User: The target is a DUF2541 family protein from Alphaproteobacteria.

Target sequence: MVPKSLVPAFLGFALGVAATAPAAAQQVDFLGSRMVADLSETDVIQADGAERYTAVRLCVAQRAVHFRDLDVFFANGGHQDSIVRLEIPAGDCTRWIDLRGGARNIDRIVMRYDTLVNMGVQAEVSAYGRR

Starting nanobody sequence: QVQLVESGGGLVQAGGSLRLSCAASGYNFILYIMGWYRQAPGKERELVAGIMPPGSTKYYADSVKGRFTISRDNAKNTVYLQMNSLKPEDTAVYYCAARSILDLDLDYWGQGTQVTVSS

Backbone model:
């Protein structure tokens, strides 16, 4: 059997340490989530502004959501309005929505929906940022 | 390439419980939406439960709400389905599935594990 990662020094005690998978190199952060209330047209996910992101993506749980648009507010006071005129089924996500101007600190994401009549099951929307 | 391996299926009496496990290989497990699907003979594959990263957002088919619980252990790269109060209509092959938050075109499926609930 050919040892893989038989990078030198493998006999040393550090063997086990080197095999630890790093959790630190995350390219995507969870920014927050919101339940979509019946007849709600607008919800806000408040971000902490600590990290810079190049894109955002929304994922939907429980039932489909009919997005109209997203408005991303940046820490410097600017914002970006993106039209998303698609139904996103439960278990699915929007495309990555690129942020203009490179990596940006996000203050908040404002999500606008087409009006839906709900029969007691509320969707949940989760936001993710790509670094 | 991500590989998913299900385990925990078997034969159980109605009213009983089973716990399915799905071990995922891959560095990026935290970036996957994980789900359980099932397919009974002659029927289409249907969603049973799903869990979004990092793990707080879950969703269930109406037919299993209150009886099944999905969970994930990100340190062990494993997703679980706890199935309680099993009924004969839960009999199916159960599949683990993963979809990358980073690239939604990357869908992965396990081989499936049989669950049989006798009356």
């Amino acid at each position: 059997m050919v040892p893989k990662s038989l990078v030198p020094a493998f006999l040393g005690f550090a063997l086990g340490v080197a095999a630890t998978a790093p959790a630190a190199a995350q390219q995507v952060d969870f920014l927050g989530s919101r339940m979509v209330a019946d007849l709600s047209e607008t919800d806000v996910i408040q971000a902490d502004g600590a990290e810079r992101y190049t894109a955002v993506r929304l994922c939907v749980a429980q039932r489909a959501v009919h997005f109209r648009d997203l408005d991303v507010f940046f820490a410097n006071g600017g914002h970006q309005d993106s039209i998303v005129r698609l139904e996103i089924p439960a278990g699915d996500c929007t495309r990555w929505i690129d942020l203009r101007g490179g990596a940006r600190n996000i203050d908040r994401i404002v999500m606008r929906y087409d009006t839906l009549v709900n029969m007691g099951v509320q969707a949940e929307v989760s936001a993710y940022g790509r670094r | 390439q991500v590989q998913l391996v299900e385990s925990g299926g078997g034969l159980v009496q109605a009213g009983g419980s089973l716990r399915l496990s799905c071990a995922a290989s891959g560095y990026n497990f935290i970036l996957y939406i994980m789900g359980w699907y099932r397919q009974a003979p002659g029927k289409e594959r249907e969603l049973v439960a799903g869990i979004m990263p990092p793990g707080s957002t879950k969703y269930y088919a109406d037919s299993v709400k209150g009886r099944f619980t999905i969970s994930r252990d990100n340190a062990k790269n494993t997703v679980y389905l706890q199935m309680n109060s099993l009924k004969p209509e839960d009999t199916a092959v159960y599949y683990c599935a993963a979809r990358s938050i980073l690239d939604l075109d990357l869908d992965y499926w396990g081989q499936g594990t049989q669950v049989t609930v006798s009356s």

All structures and binding changes here are predictions for each variant, not measurements.

Numbering each chain sequentially, what does replacing the nanobody's isoleucine 101 with valine do?

Expert: It is predicted to weaken binding greatly. In CDR3, Ile101 rests against the target's Trp96 and Tyr128, and its backbone hydrogen-bonds to the target's Arg57. Valine is one carbon shorter and may underfill this aromatic patch, but the variant has no reliable placement, so that is an inference.

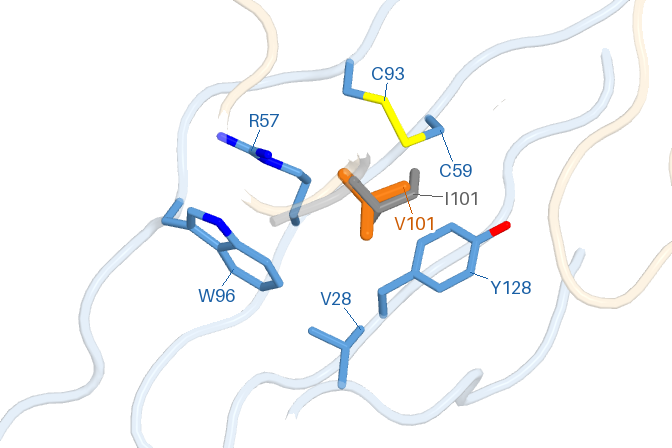
Isoleucine 101 to valine, overlaid on the parent's pose near Arg57, Trp96 and Tyr128, with the old side chain gray, the new one orange and target residues blue. Only one of the repeated predictions is pictured each time, with dashes for its possible hydrogen bonds; the text follows the consensus of the predictions, so the two can differ.

User: What about leucine 104 to tyrosine, also in CDR3?

Expert: Computed binding goes down. Leu104 lies against the target's Arg57 and Cys93. Tyrosine keeps the Cys93 contact and hydrogen-bonds to the target's Asp92, but leaves Arg57 as the pose moves. The larger ring may fit less well, so the starting design remains the parent.

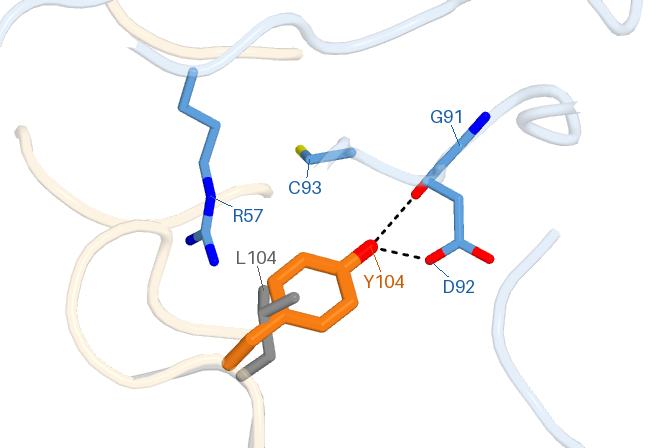
Leucine 104 to tyrosine near the target's Arg57, Asp92 and Cys93, with the old binder overlaid on the new pose.

User: And threonine 57 to serine, in CDR2?

Expert: The modelled interaction gets stronger, and this becomes the parent. Thr57 touches and hydrogen-bonds to the target's Glu124, while serine hydrogen-bonds to both Glu124 and neighboring Ser126. The nanobody also shifts, bringing its Leu102 against the target's Gln26. Dropping threonine's methyl group may let the loop settle more comfortably on this polar patch.

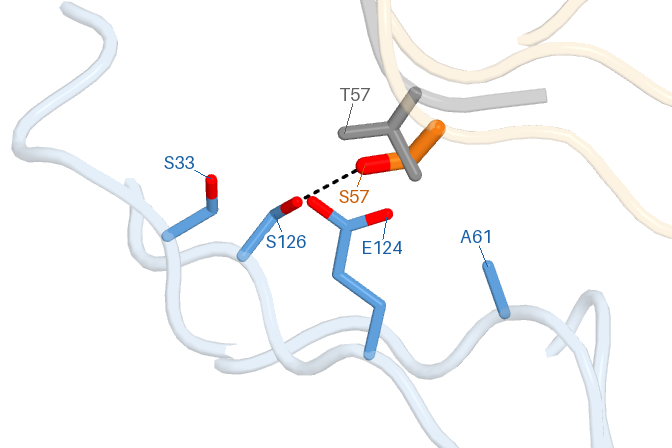
Threonine 57 to serine beside the target's Glu124 and Ser126.

User: How does arginine 99 to tyrosine fare?

Expert: It comes out far behind in the prediction. Arg99, in CDR3, forms a salt bridge with the target's Asp92. Tyrosine finds no lasting contact, and the pose changes. An uncharged ring is probably a poor substitute for a long, positive side chain facing a carboxylate.

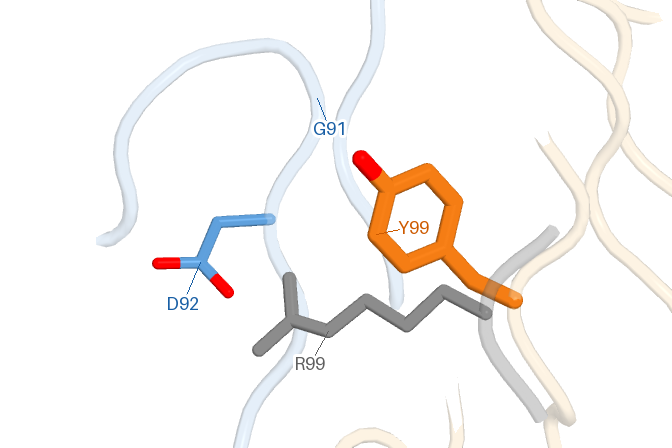
Arginine 99 to tyrosine near the target's Gly91 and Asp92.

User: What happens with leucine 102 to tyrosine?

Expert: Predicted affinity is about the same, so leucine stays. Both side chains touch the target's Gln26, Val28 and Arg130, and the backbone hydrogen bond to its Trp96 persists. The pose adjusts and the nanobody's Ile101 loses contact with Trp96. This CDR3 site seems to have room for a ring without rewarding it.

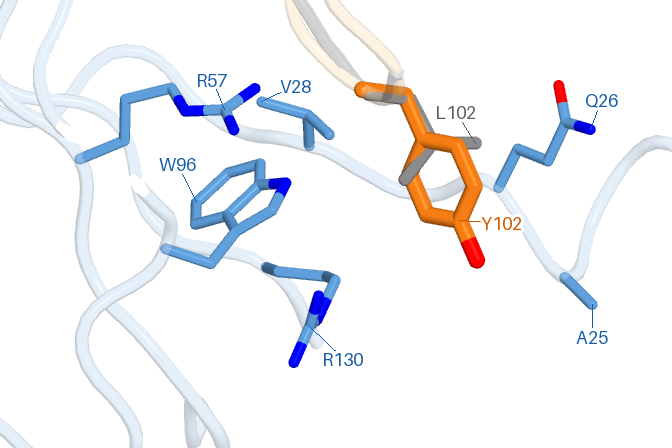
Leucine 102 to tyrosine among the target's Gln26, Val28, Trp96 and Arg130.

User: And lysine 58 to threonine together with leucine 106 to glutamate?

Expert: Computed binding hardly moves, and neither is kept. Position 58 in CDR2 hydrogen-bonds to the target's Gln62 through its backbone, which threonine does just as lysine does. Position 106 in CDR3 has no consistent target contact with either side chain.

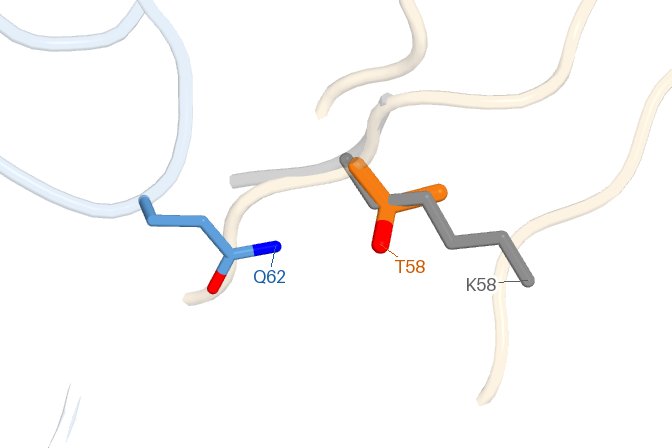
Lysine 58 to threonine beside the target's Gln62.

User: What does aspartate 107 to isoleucine do?

Expert: It is predicted to strengthen binding and joins Ser57 in the parent. Neither residue at this CDR3 position holds a contact with the target. The pose shifts, and the nanobody's Ser57 now leans on the target's Glu124 while losing its hydrogen bond to Ser126. These contacts do not explain the gain, though trading a charge for a branched hydrophobic group might alter how the loop sits.

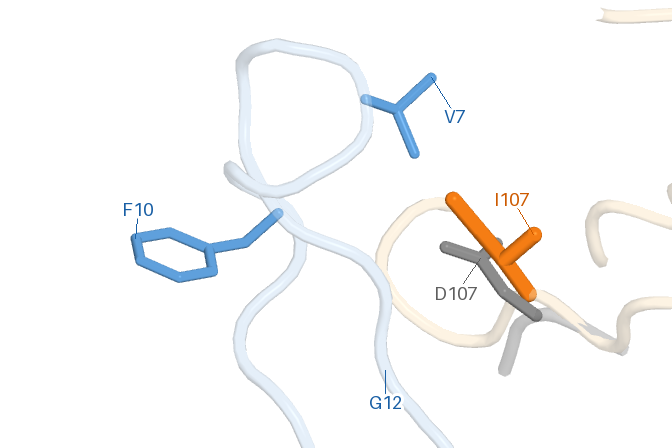
Aspartate 107 to isoleucine with the target's Val7, Phe10 and Gly12, the old binder overlaid on the new pose.

User: What about serine 57 to tyrosine with aspartate 105 to tyrosine?

Expert: The modelled interaction gets much weaker, and the parent is unchanged. In the parent, Ser57 touches and hydrogen-bonds to the target's Glu124, whereas Asp105 in CDR3 has no regular partner. The variant cannot be placed with confidence. A ring may crowd position 57, but the effects of the two replacements cannot be separated.

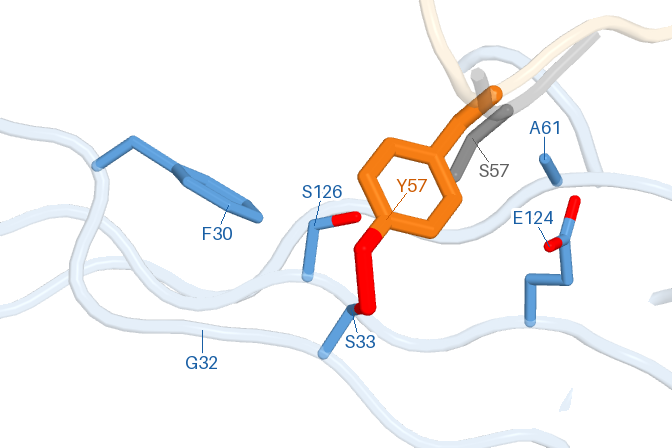
Serine 57 to tyrosine near the target's Ala61, Glu124 and Ser126.

User: And tyrosine 27 to methionine with methionine 52 to leucine?

Expert: This pair comes out ahead in the prediction, and both enter the parent. Position 27 in CDR1 has no persistent target contact either way. In CDR2, Met52 touches the target's Cys59 and Gly91, while leucine touches only Cys59. The nanobody's Tyr59 gains contact with the target's Ala61, and its Ser57 stops leaning on Glu124. Compact leucine may help CDR2 settle, but neither replacement can be credited alone.

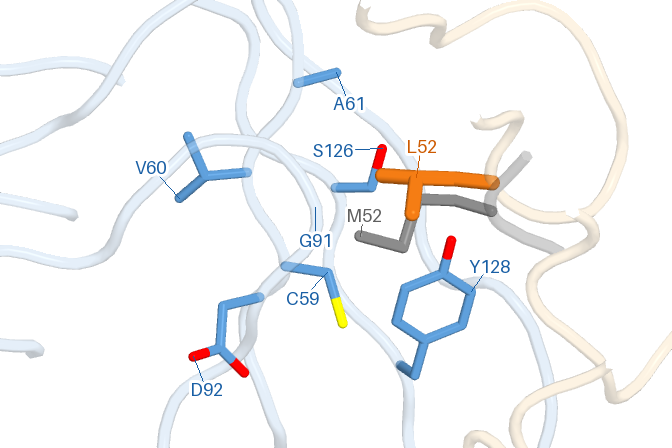
Methionine 52 to leucine near the target's Cys59, Ala61 and Gly91.

User: What about lysine 58 to threonine with serine 100 to aspartate?

Expert: Predicted affinity stays roughly level, so neither is adopted. Thr58 keeps the backbone hydrogen bonds to the target's Gln62 and adds a side-chain bond to it. Position 100 in CDR3 stays unengaged. The nanobody's Ile101 gains the target's Val28, but Tyr59 loses the target's Ala61 and Arg99 loses its salt bridge to Asp92. Gains and losses may cancel.

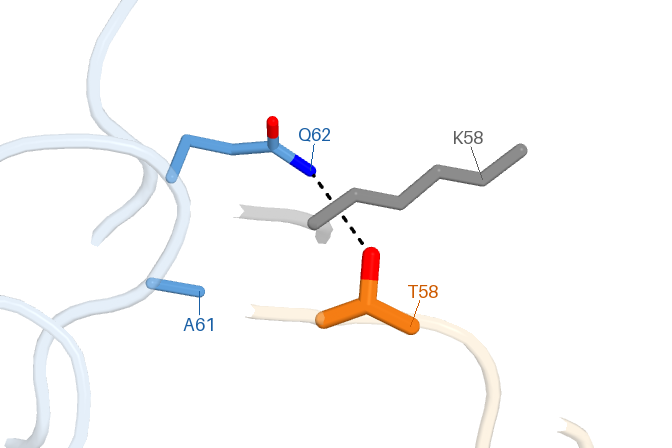
Lysine 58 to threonine near the target's Ala61 and Gln62.

User: And lysine 58 to threonine alone?

Expert: Computed binding is essentially unchanged, and lysine stays. The backbone-to-backbone hydrogen bond with the target's Gln62 survives, although the other backbone bond to Gln62 goes, as does the contact between the nanobody's Tyr59 and the target's Ala61. Position 58 appears to work mainly through its backbone.

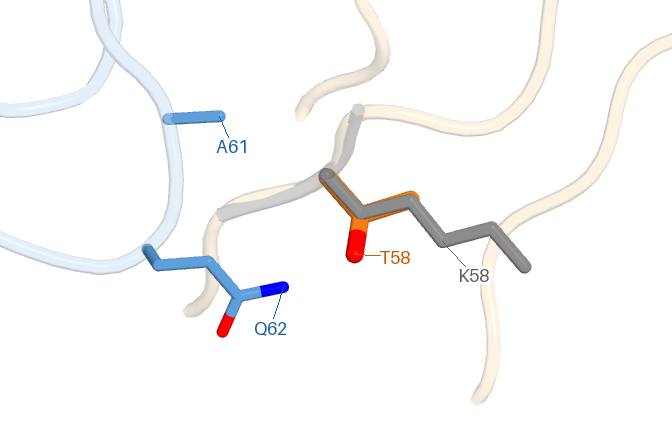
Lysine 58 to threonine on its own, beside the target's Ala61 and Gln62.

User: What happens on changing serine 57 back to threonine?

Expert: Predicted affinity is much lower. Like serine in this parent, threonine hydrogen-bonds to the target's Glu124 and Ser126, and it also presses against Glu124. However, the nanobody's Lys58 loses its backbone-to-backbone bond with the target's Gln62, and Tyr59 loses the target's Ala90. Serine's advantage therefore seems to lie in its size, with the extra methyl group perhaps displacing the adjoining residues.

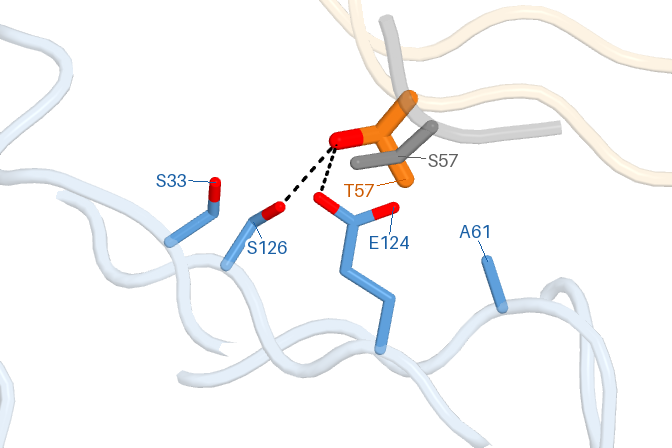
Serine 57 to threonine beside the target's Glu124 and Ser126.

User: How about asparagine 28 to threonine?

Expert: The prediction puts it about even with the parent, which is retained. Neither side chain at this CDR1 position engages the target consistently. The nanobody's Tyr59 loses its contact with the target's Ala61, with no evident cost.

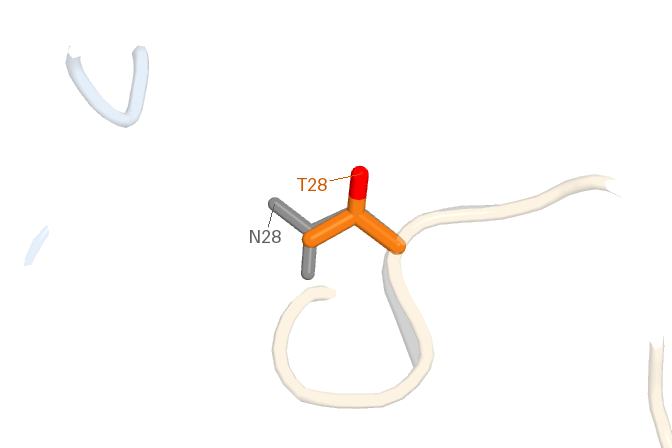
Asparagine 28 to threonine, with no target residue close enough to be drawn.

User: And proline 54 to leucine, in CDR2?

Expert: The modelled interaction is about as strong as before, so proline stays. Pro54 touches the target's Phe30, and leucine extends that contact to Asp29 and Tyr128. The nanobody's Ile101 and Leu102 gain the target's Val28 and Gln27, respectively, while Leu31 loses Val28 and Tyr59 loses Ala61. The larger side chain seems to redistribute contacts without improving the fit.

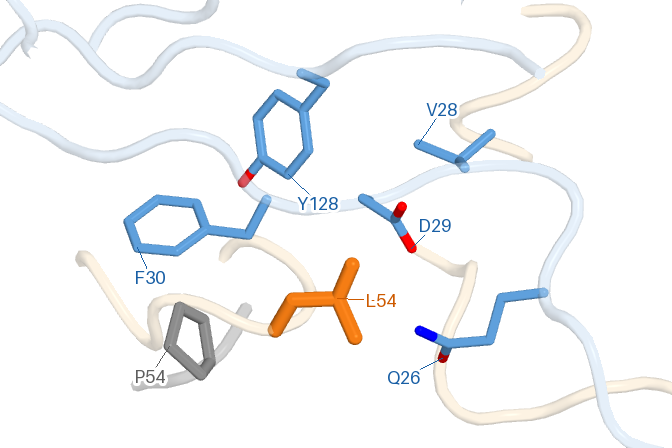
Proline 54 to leucine near the target's Asp29, Phe30 and Tyr128.

User: What does leucine 104 to tyrosine do in the current parent?

Expert: It is again predicted to weaken binding. This time tyrosine keeps leucine's contacts with the target's Arg57 and Cys93, and hydrogen-bonds to its Asp92 and the backbone of Gly91 and Cys93. The nanobody's Leu102 gains the target's Gln26, but Arg99 loses its salt bridge to Asp92. In both rounds tyrosine engages Asp92, suggesting that it intrudes where arginine is the better partner.

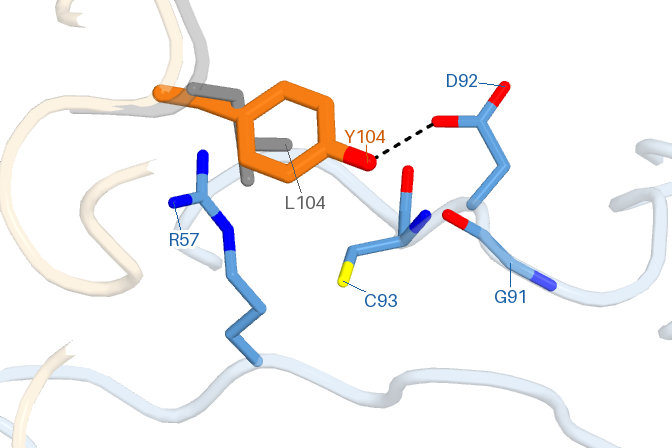
Leucine 104 to tyrosine near the target's Arg57, Gly91, Asp92 and Cys93, with the old binder overlaid on the new pose.

User: And isoleucine 30 to valine with proline 54 to leucine?

Expert: Computed binding shows little change, and neither is carried forward. Position 30 in CDR1 has no stable target contact before or after. Leu54 again reaches beyond the target's Phe30 to Asp29 and Tyr128. The nanobody's Asn28 gains a hydrogen bond to the backbone of the target's Ala25, Ile101 gains Val28 and Leu102 gains Gln27, while Leu31 loses Val28. The result resembles that of leucine 54 alone.

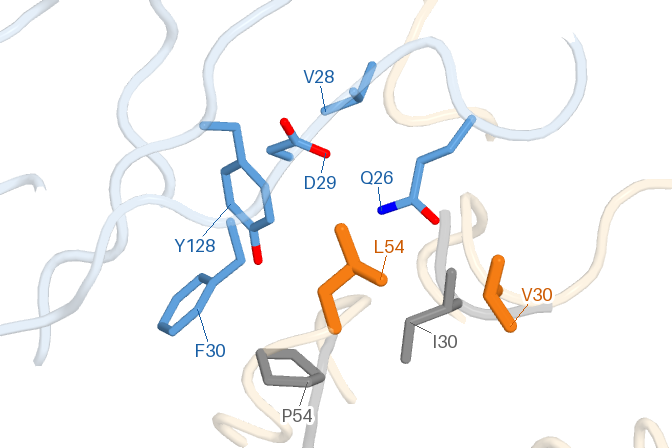
Proline 54 to leucine and isoleucine 30 to valine, with the target's Val28, Asp29, Phe30 and Tyr128.

User: Which design is best overall?

Expert: The current parent comes out far ahead of the start in the prediction, with a confidently modelled interface. It carries tyrosine 27 to methionine, methionine 52 to leucine, threonine 57 to serine and aspartate 107 to isoleucine.

Final sequence: QVQLVESGGGLVQAGGSLRLSCAASGMNFILYIMGWYRQAPGKERELVAGILPPGSSKYYADSVKGRFTISRDNAKNTVYLQMNSLKPEDTAVYYCAARSILDLDLIYWGQGTQVTVSS

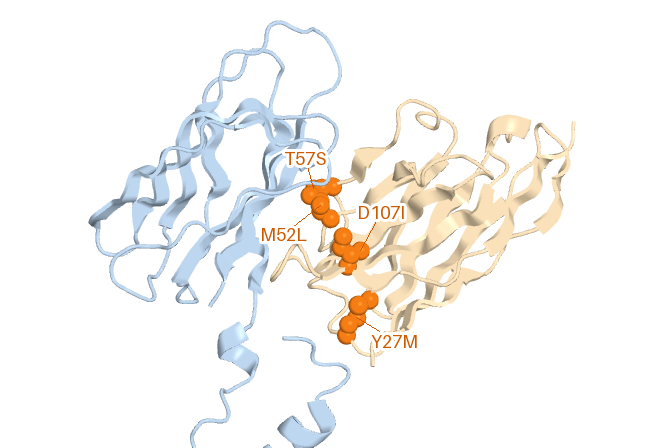
The final complex, with the target pale blue, the nanobody pale orange and side chains that differ from the start as orange spheres.

User: What does this target want from a binder?

Expert: The predictions favor an interface carried by CDR2 and CDR3. In CDR2, they favor a small serine at 57 facing the target's Glu124 and Ser126, with the backbone at 58 bonded to its Gln62. Hydrophobic contacts surround these, with the nanobody's Leu52 on the target's Cys59, Pro53 on Tyr128, Pro54 on Phe30, and Tyr59 on Ala61, Ala90 and Gly91. CDR1 adds Leu31 on the target's Val28.

In CDR3, they favor arginine at 99 opposite the target's Asp92, isoleucine at 101 against its Tyr128, and leucine at 104 against its Arg57 and Cys93. Position 102 accepts leucine or tyrosine beside the target's Val28 and Arg130. Isoleucine at 107 is favored without a direct contact, and Met27 and Leu52 are supported only as a pair.

The predictions argue against threonine at 57, possibly tyrosine there too, valine at 101, and tyrosine at 99 or 104. Extra contacts at 54, 58 and 104 bring no computed gain, so a side chain that fits without disturbing its neighbors appears more valuable than one that simply touches more of the target.